The starting design was a nanobody set against a largely helical, alanine-rich surface near the C-terminus of Escherichia coli triosephosphate isomerase. All structures and binding effects described here were predicted by computation, and none was measured.

Target sequence: MRHPLVMGNWKLNGSRHMVHELVSNLRKELAGVAGCAVAIAPPEMYIDMAKREAEGSHIMLGAQNVDLNLSGAFTGETSAAMLKDIGAQYIIIGHSERRTYHKESDELIAKKFAVLKEQGLTPVLCIGETEAENEAGKTEEVCARQIDAVLKTQGAAAFEGAVIAYEPVWAIGTGKSATPAQAQAVHKFIRDHIAKVDANIAEQVIIQYGGSVNASNAAELFAQPDIDGALVGGASLKADAFAVIVKAAEAAKQA

Starting nanobody: QVKLEESGGGLVQAGGSLRLSCAASERNLDPILTAWFRQAPGAEREFVAVIFWKDGFTYYADSVKGRFTISRDNAKVTVYLQMNNLKREDTAVYFCAVLGRIRGSSDGRVYVYWGQGTQVTVSS

Structure prediction before any mutation:
């Protein structure tokens, strides 16, 4: 049975002072949490420090991106081999900001997925429709297309142990959020789409909500059967705000 | 049907105090967390505070931090919101919400239950 996972995406926020203070406070706030997996994804240059600051705790490290190449003449990139070496585990790929600002295609993201799986790392595959696509009623079509870039080229087995984050792009960074019922409907569609190929794998995939999550909506979101956690943006930058989300997920998903 | 019984609202002068309480009518409800929300006329409902039943962890909105205290009584299965140094902007209908499980329910799922709300009015 799948377990809850709450992951903090720090985005383009970091300093040595921030890493030290935030990780120290997270260790304190989350010390009693056992029923929810917790990860943080600092900017690449701070992953190693954050890993060191989190040593001895259950807080896992992730990354915000990965390159296709494992080594060589690719100045400025970070490989899956490097991420594995420094102890990152959950690697965000296909985030809406990368699809938008860096024009990452479904095909590129699928190749990143394969490279991460080959290195024994866990892809966190971000999917979701734009505002225009939502207004046109294309949410399911867009999500299916983005999943199929991996599913139809690598098979359902590739999703074993993987994470999907549903990010309604119209909600990211706007203060808007899907209602719990809206989010659940899309999360169920995502799971059912994979289940058409392999029902057992579909039951194992962790599907996170990646729109705005905070103390106001966390309990209602996590009460939904197909919302297995969150990919948290702004609230992940404050230990107490992040801790309430983690604790709500643990509480709602305990058997 | 689960009903939450909110009490303690009323009219108070600015700088005064009120204590709200929230208890479930359903004896088989196992609460997991209890939160307070409020809604002023013409505004969206906003989060105020939450307490987790397992470990007593609490979290507060910035607007009430230091003035409001959420607490619980395990024996009475009741949550309180102590509101001190009340301001006119605290005027709202206050709702409790409980994330909980009904023991012996057919689906075993958790749900969020809402109270009907209690009016708090802060006068000058």
């Amino acid at each position: 049975m799948r377990h809850p996972l709450v992951m903090g995406n720090w985005k383009l926020n970091g300093s040595r002072h921030m890493v030290h203070e935030l990780v120290s406070n997270l260790r304190k706030e989350l010390a009693g949490v056992a029923g929810c997996a917790v990860a943080i994804a600092p900017p690449e240059m701070y992953i190693d420090m954050a890993k060191r600051e989190a040593e001895g705790s259950h807080i896992m490290l992730g990354a915000q991106n990965v390159d296709l190449n494992l080594s060589g003449a690719f100045t400025g990139e970070t490989s899956a081999a490097m991420l594995k070496d420094i102890g990152a585990q959950y690697i965000i790929i296909g985030h809406s900001e990368r699809r938008t600002y860096h024009k990452e295609s479904d095909e590129l993201i699928a190749k990143k997925f394969a490279v991460l799986k080959e290195q024994g790392l866990t892809p966190v595959l971000c999917i979701g429709e734009t505002e225009a696509e939502n207004e046109a009623g294309k949410t399911e079509e867009v999500c299916a297309r983005q999943i199929d870039a991996v599913l139809k080229t690598q098979g359902a087995a590739a999703f074993e142990g993987a994470v999907i984050a549903y990010e309604p792009v119209w909600a990211i960074g706007t203060g808007k959020s899907a209602t719990p019922a809206q989010a659940q409907a899309v999360h169920k569609f995502i799971r059912d789409h994979i289940a058409k190929v392999d029902a057992n794998i579909a039951e194992q995939v962790i599907i996170q909500y990646g729109g705005s999550v905070n103390a106001s909506n966390a309990a209602e979101l996590f009460a939904q059967p197909d919302i297995d956690g969150a990919l948290v943006g702004g609230a992940s930058l404050k230990a107490d705000a992040f801790a309430v989300i983690v604790k709500a997920a643990e509480a709602a998903k305990q058997a | 049907q689960v009903k939450l019984e909110e009490s303690g609202g009323g009219l108070v002068q600015a700088g005064g105090s009120l204590r709200l309480s929230c208890a479930a009518s359903e004896r088989n409800l196992d609460p997991i967390l209890t939160a307070w929300f409020r809604q002023a006329p013409g505004a969206e409902r906003e989060f105020v505070a939450v307490i987790f039943w397992k470990d007593g962890f609490t979290y507060y909105a910035d607007s009430v931090k230091g003035r409001f205290t959420i607490s619980r009584d395990n024996a009475k299965v009741t949550v309180y919101l102590q509101m001190n140094n009340l301001k006119r902007e605290d005027t709202a209908v206050y709702f409790c919400a409980v994330l909980g499980r009904i023991r012996g329910s057919s689906d075993g799922r958790v749900y969020v239950y809402w109270g009907q709300g209690t009016q708090v009015t802060v006068s000058s």

Residues are numbered sequentially along each chain, not by an antibody scheme. In the binder's CDR2, F52, F57 and Y59 gathered around target V244, while D55 formed a salt bridge with target K247. CDR1 rested on target alanines, and CDR3 stretched from target A219 to Q254. The framework also took part: F37 and F47 lay against target S216, K65 paired with target D240, and W114 donated a hydrogen bond to target E220. Each candidate was made from, and compared with, the best design so far, called the reference.

The first candidate combined F52→N with V112→L, and predicted affinity fell sharply. F52 had covered target V244, K247 and A248, and V112 had touched target A219 and E220. The candidate could not be placed reliably, so its contacts were unknown. A small amide plausibly made a poor substitute for a ring on a nonpolar patch, although the mutations were not separated here.

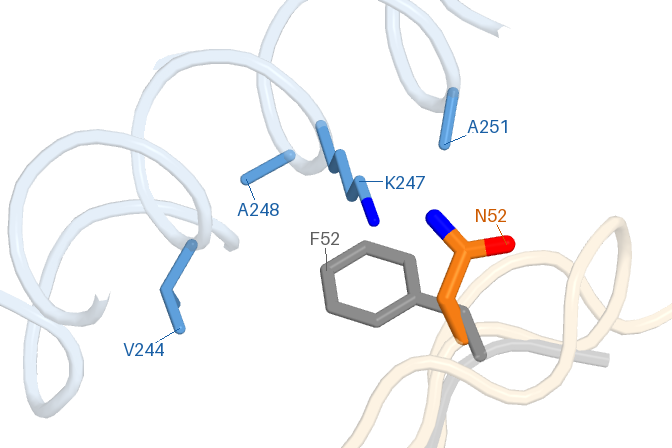
F52→N beside target V244, K247, A248 and A251, with the old side chain gray, the new one orange and target residues blue. Here and below, any dashes link polar atoms that lie close in one sampled model; the text goes by what most predictions agree on, which may be fewer bonds.

Pairing I32→W with F57→Q gave a far poorer predicted binder. I32 had rested on target A251, and F57 on target V244 and K247. No dependable binding arrangement emerged. Crowding by the indole or loss of the phenyl ring's packing could each have been responsible.

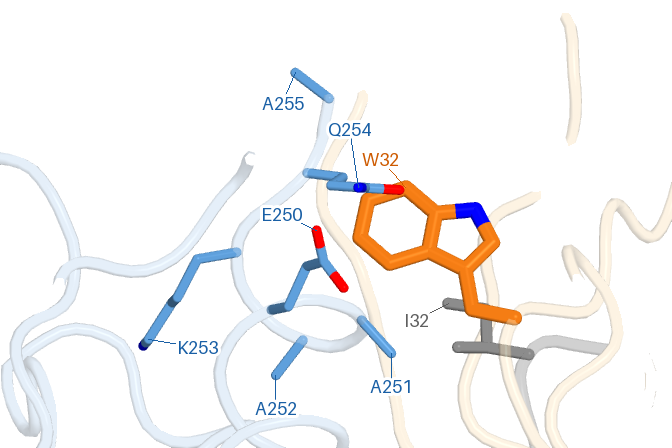
I32→W beside the target segment from E250 to A255.

F52→S with K54→R was computed to be strongly unfavorable. The binder's position was again uncertain. K54 had made no lasting contact with the target, so suspicion fell mainly on the small, polar serine replacing the ring over target V244 and A248, though an effect of arginine could not be excluded.

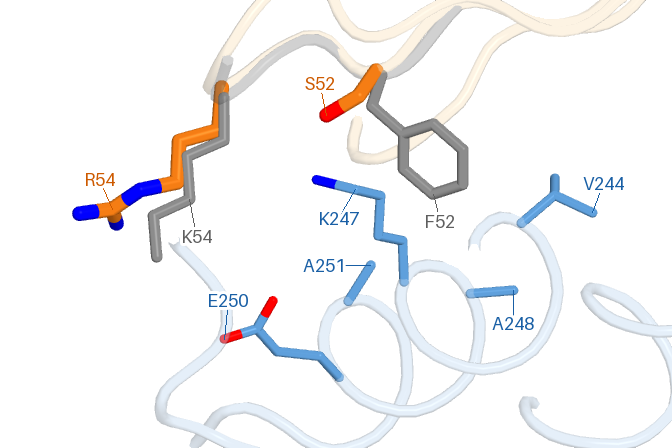
F52→S and K54→R, laid onto the reference pose, near target V244, K247, A248, E250 and A251.

With L99→M and V110→A in CDR3, predicted affinity rose. The flexible methionine kept leucine's contact with target A252 and also reached A219, whereas alanine only grazed target A223 and A252, where valine had packed. Binder R101 gained hydrogen bonds to the target backbone at A251 and A252, as did R109 at A223, although binder L33 left target A248. The loop may have settled more closely, but neither mutation could be credited alone. Both entered the reference.

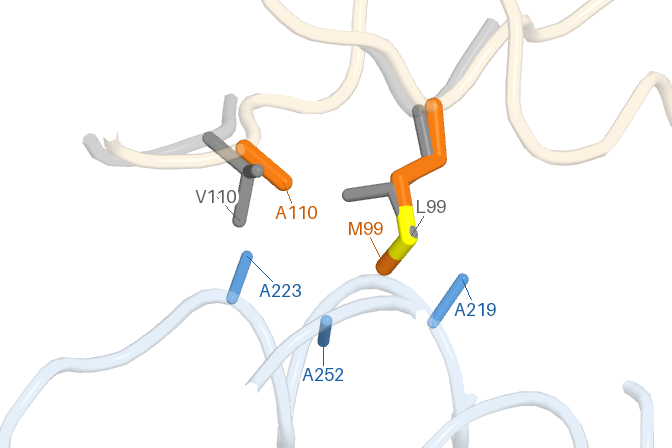
L99→M and V110→A with target A219, A223 and A252.

A candidate carrying Y59→M and R101→P was a much poorer predicted binder. Y59 had spanned target A215, D240, A241 and V244, and R101 had bonded to the target backbone at A251, A252 and Q254. No trustworthy complex was obtained. Proline cannot donate such bonds and restricts the loop, while methionine lacks tyrosine's broad face, so either could have contributed.

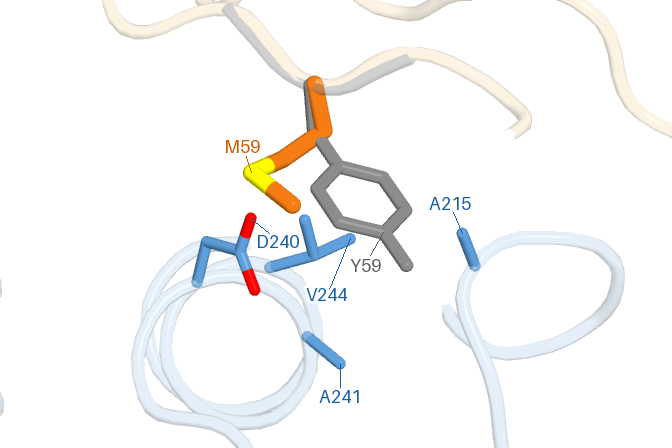
Y59→M, superimposed on the reference pose, with target A215, D240, A241 and V244.

The single mutation F57→Y was computed to be favorable. In the reference, phenylalanine lay against target A243, V244 and K247. Tyrosine retained only K247 of these, but it packed against target E29 and formed a hydrogen bond with it. The added hydroxyl apparently suited a ring lying within reach of a carboxylate, and Y57 was carried forward.

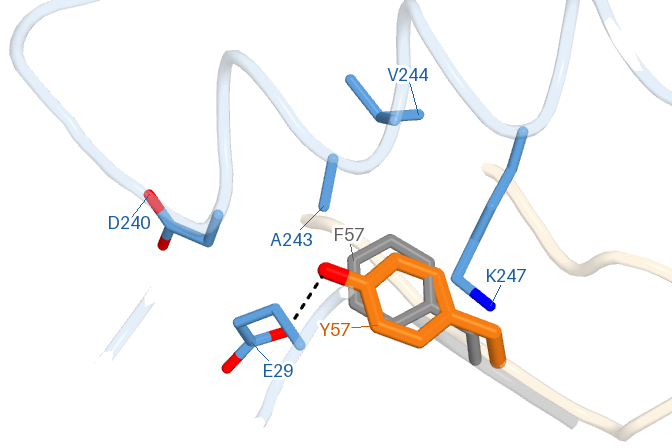
F57→Y among target E29, D240, A243, V244 and K247.

When V112→L was made alone, predicted affinity fell. Valine had contacted target A219 and E220, but leucine kept only E220, and binder W114 lost its hydrogen bond to that glutamate. A new contact between binder F52 and target A251 evidently did not compensate. As both side chains are hydrophobic, shape was the likelier cause: leucine branches farther from the backbone.

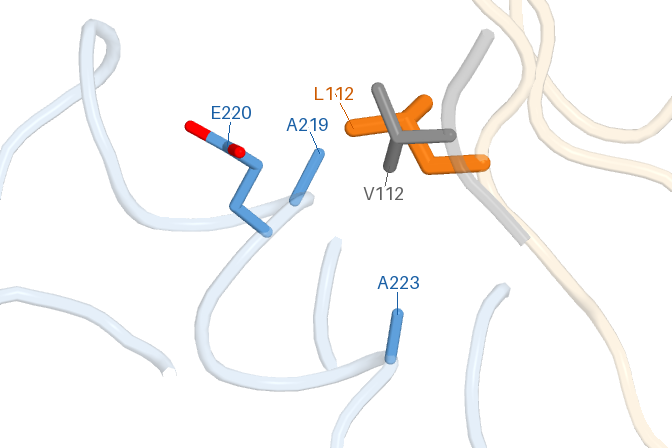
V112→L next to target A219, E220 and A223.

A110→F lowered predicted affinity steeply. Alanine had lightly brushed target A223 and A252, whereas the ring lay against target Q254. Binder M99 gained contact with target A223, but hydrogen bonds to the target backbone disappeared, from R101 to A252 and Q254 and from R109 to A223. The rigid ring seemed to disturb the loop's polar contacts while supplying none of its own.

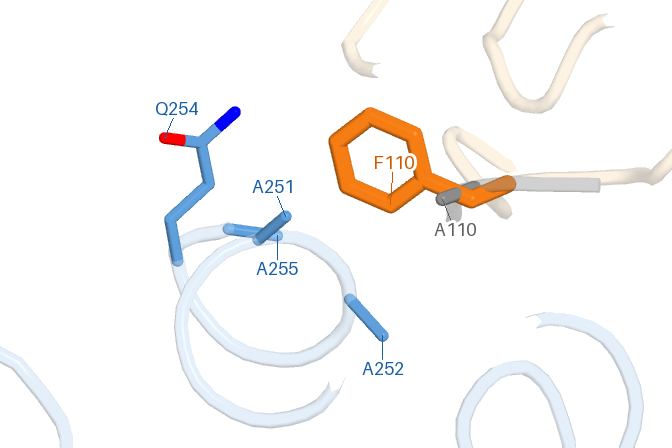
A110→F with target A251, A252, Q254 and A255.

I32→A together with A110→R produced a far better predicted binder. R110 packed against target A252 and Q254 and donated hydrogen bonds to the backbone of A251 and Q254, while binder R101 gave up its bonds to A252 and Q254. Unlike phenylalanine, arginine could replace the bonding it displaced, and its positive charge probably suited the carbonyls exposed at the end of a helix.

In CDR1, A32 still touched target A251, and the smaller residue may have allowed a closer approach. Binder L33 regained target A248, F52 reached target A251, and K54 formed a salt bridge with target E250. The share owed to each mutation was unresolved, and both passed into the reference.

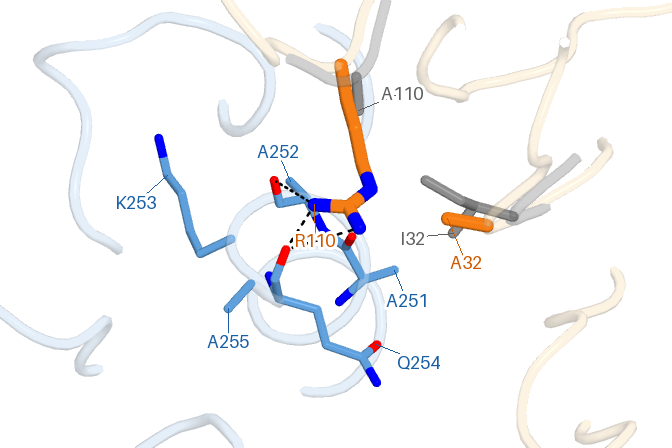
I32→A and A110→R around the target segment from A251 to A255.

The combination of F52→L and Y59→L was computed to be unfavorable. L52 kept target K247 but lost V244, A248 and A251, and L59 kept target D240 and V244 but lost A215 and A241. Binder Y57 picked up target V244, while the salt bridge from K65 to target D240 broke. The leucines apparently covered too little of the surface when both rings were removed together.

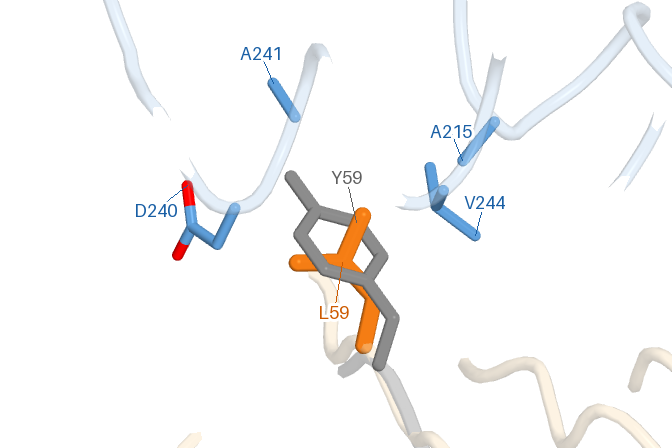
Y59→L facing target A215, D240, A241 and V244.

V50→I with V112→I left predicted affinity about the same, and the reference stood. Either residue at position 50 only skimmed target V244. I112 preserved the contacts with target A219 and E220 and added A223, although binder W114 lost its hydrogen bond to E220. Leucine had cost the same bond, which suggested that isoleucine was better tolerated because its valine-like branching maintained the packing.

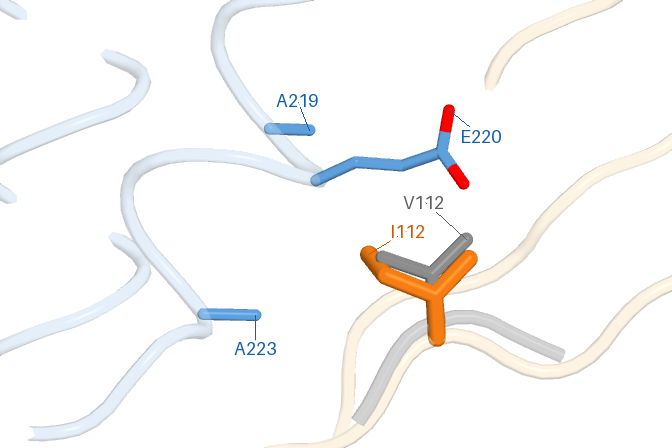
V112→I alongside target A219, E220 and A223.

F52→I was computed to be roughly neutral and was not retained. Isoleucine touched target K247 but lost the ring's contacts with V244, A248 and A251, while binder Y57 came into contact with V244. That adjustment may have helped, but the contacts did not fully explain why so much packing could be spared. The result also hinted that position 59 had mattered in the double leucine candidate.

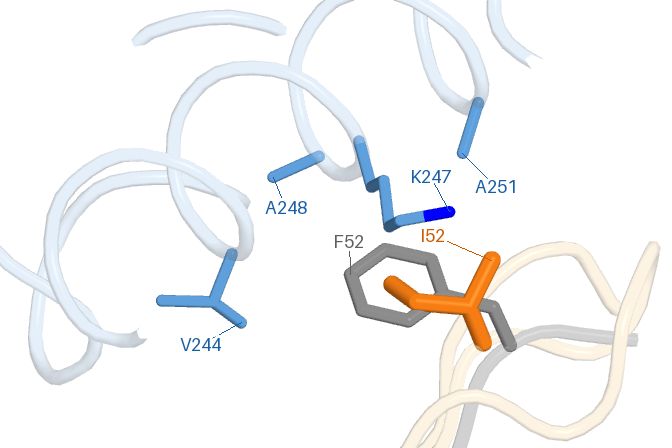
F52→I opposite target V244, K247, A248 and A251.

With F52→Q, predicted affinity fell greatly. The nanobody adopted a different pose, in which glutamine formed hydrogen bonds with target H3 and Y90 and lay against H3, away from the patch around target V244 and A248. Set beside the isoleucine result, this implied that the original site depended more on a hydrophobic side chain at position 52 than on an aromatic one.

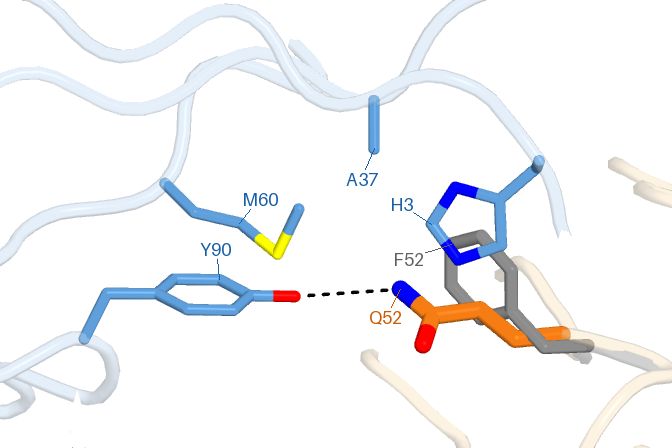
F52→Q, with the reference binder laid onto the new pose, near target H3, A37, M60 and Y90.

A32→I combined with K54→S was computed to be highly unfavorable. The restored isoleucine still touched target A251, but serine made no persistent contact where lysine had paired with target E250. Packing was also lost between binder L33 and target A248, and between binder Y57 and target E29. The missing charge, the added bulk in CDR1, or both could have accounted for the decline.

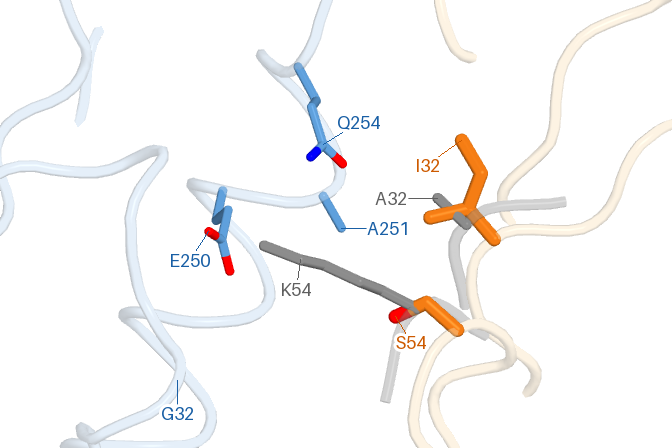
A32→I and K54→S with target G32, E250, A251 and Q254.

The best design overall was therefore the reference established by I32→A and A110→R. It differed from the start by I32→A, F57→Y, L99→M and V110→R, and was a far better predicted binder with a confidently modelled interface.

Final nanobody: QVKLEESGGGLVQAGGSLRLSCAASERNLDPALTAWFRQAPGAEREFVAVIFWKDGYTYYADSVKGRFTISRDNAKVTVYLQMNNLKREDTAVYFCAVMGRIRGSSDGRRYVYWGQGTQVTVSS

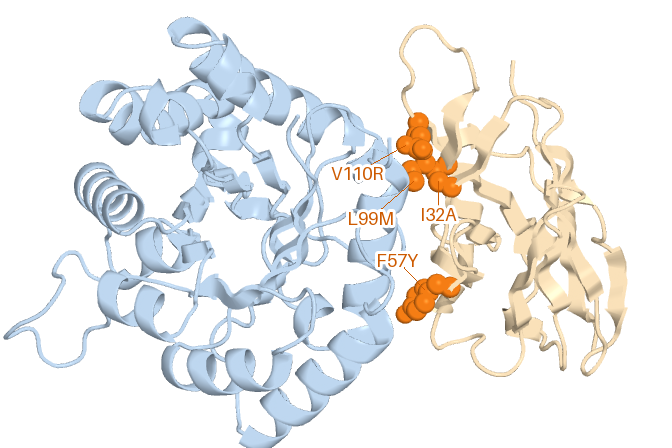
The final complex, with the target pale blue, the binder pale orange and the side chains changed from the start as orange spheres.

Against this target, the predictions favored hydrophobic cover for the alanine-rich helices, bordered by polar contacts. On the binder, the cover came from L33, phenylalanine or isoleucine at 52, the broad ring of Y59, M99 and a β-branched residue at 112, supported by framework F37 and F47. Around it, Y57 offered a hydroxyl to target E29, W114 bonded to target E220, and K54, D55 and K65 complemented target E250, K247 and D240, respectively. Alanine at 32 and arginine at 110 were favored as a pair, with the arginine engaging the target's C-terminal backbone.

The predictions argued against a polar residue at binder position 52, phenylalanine at 110 and leucine at 112. Less certainly, because the evidence came from paired mutations, they also disfavored bulk at 32, removal of the rings at 57 and 59, loss of the charge at 54, and proline at 101.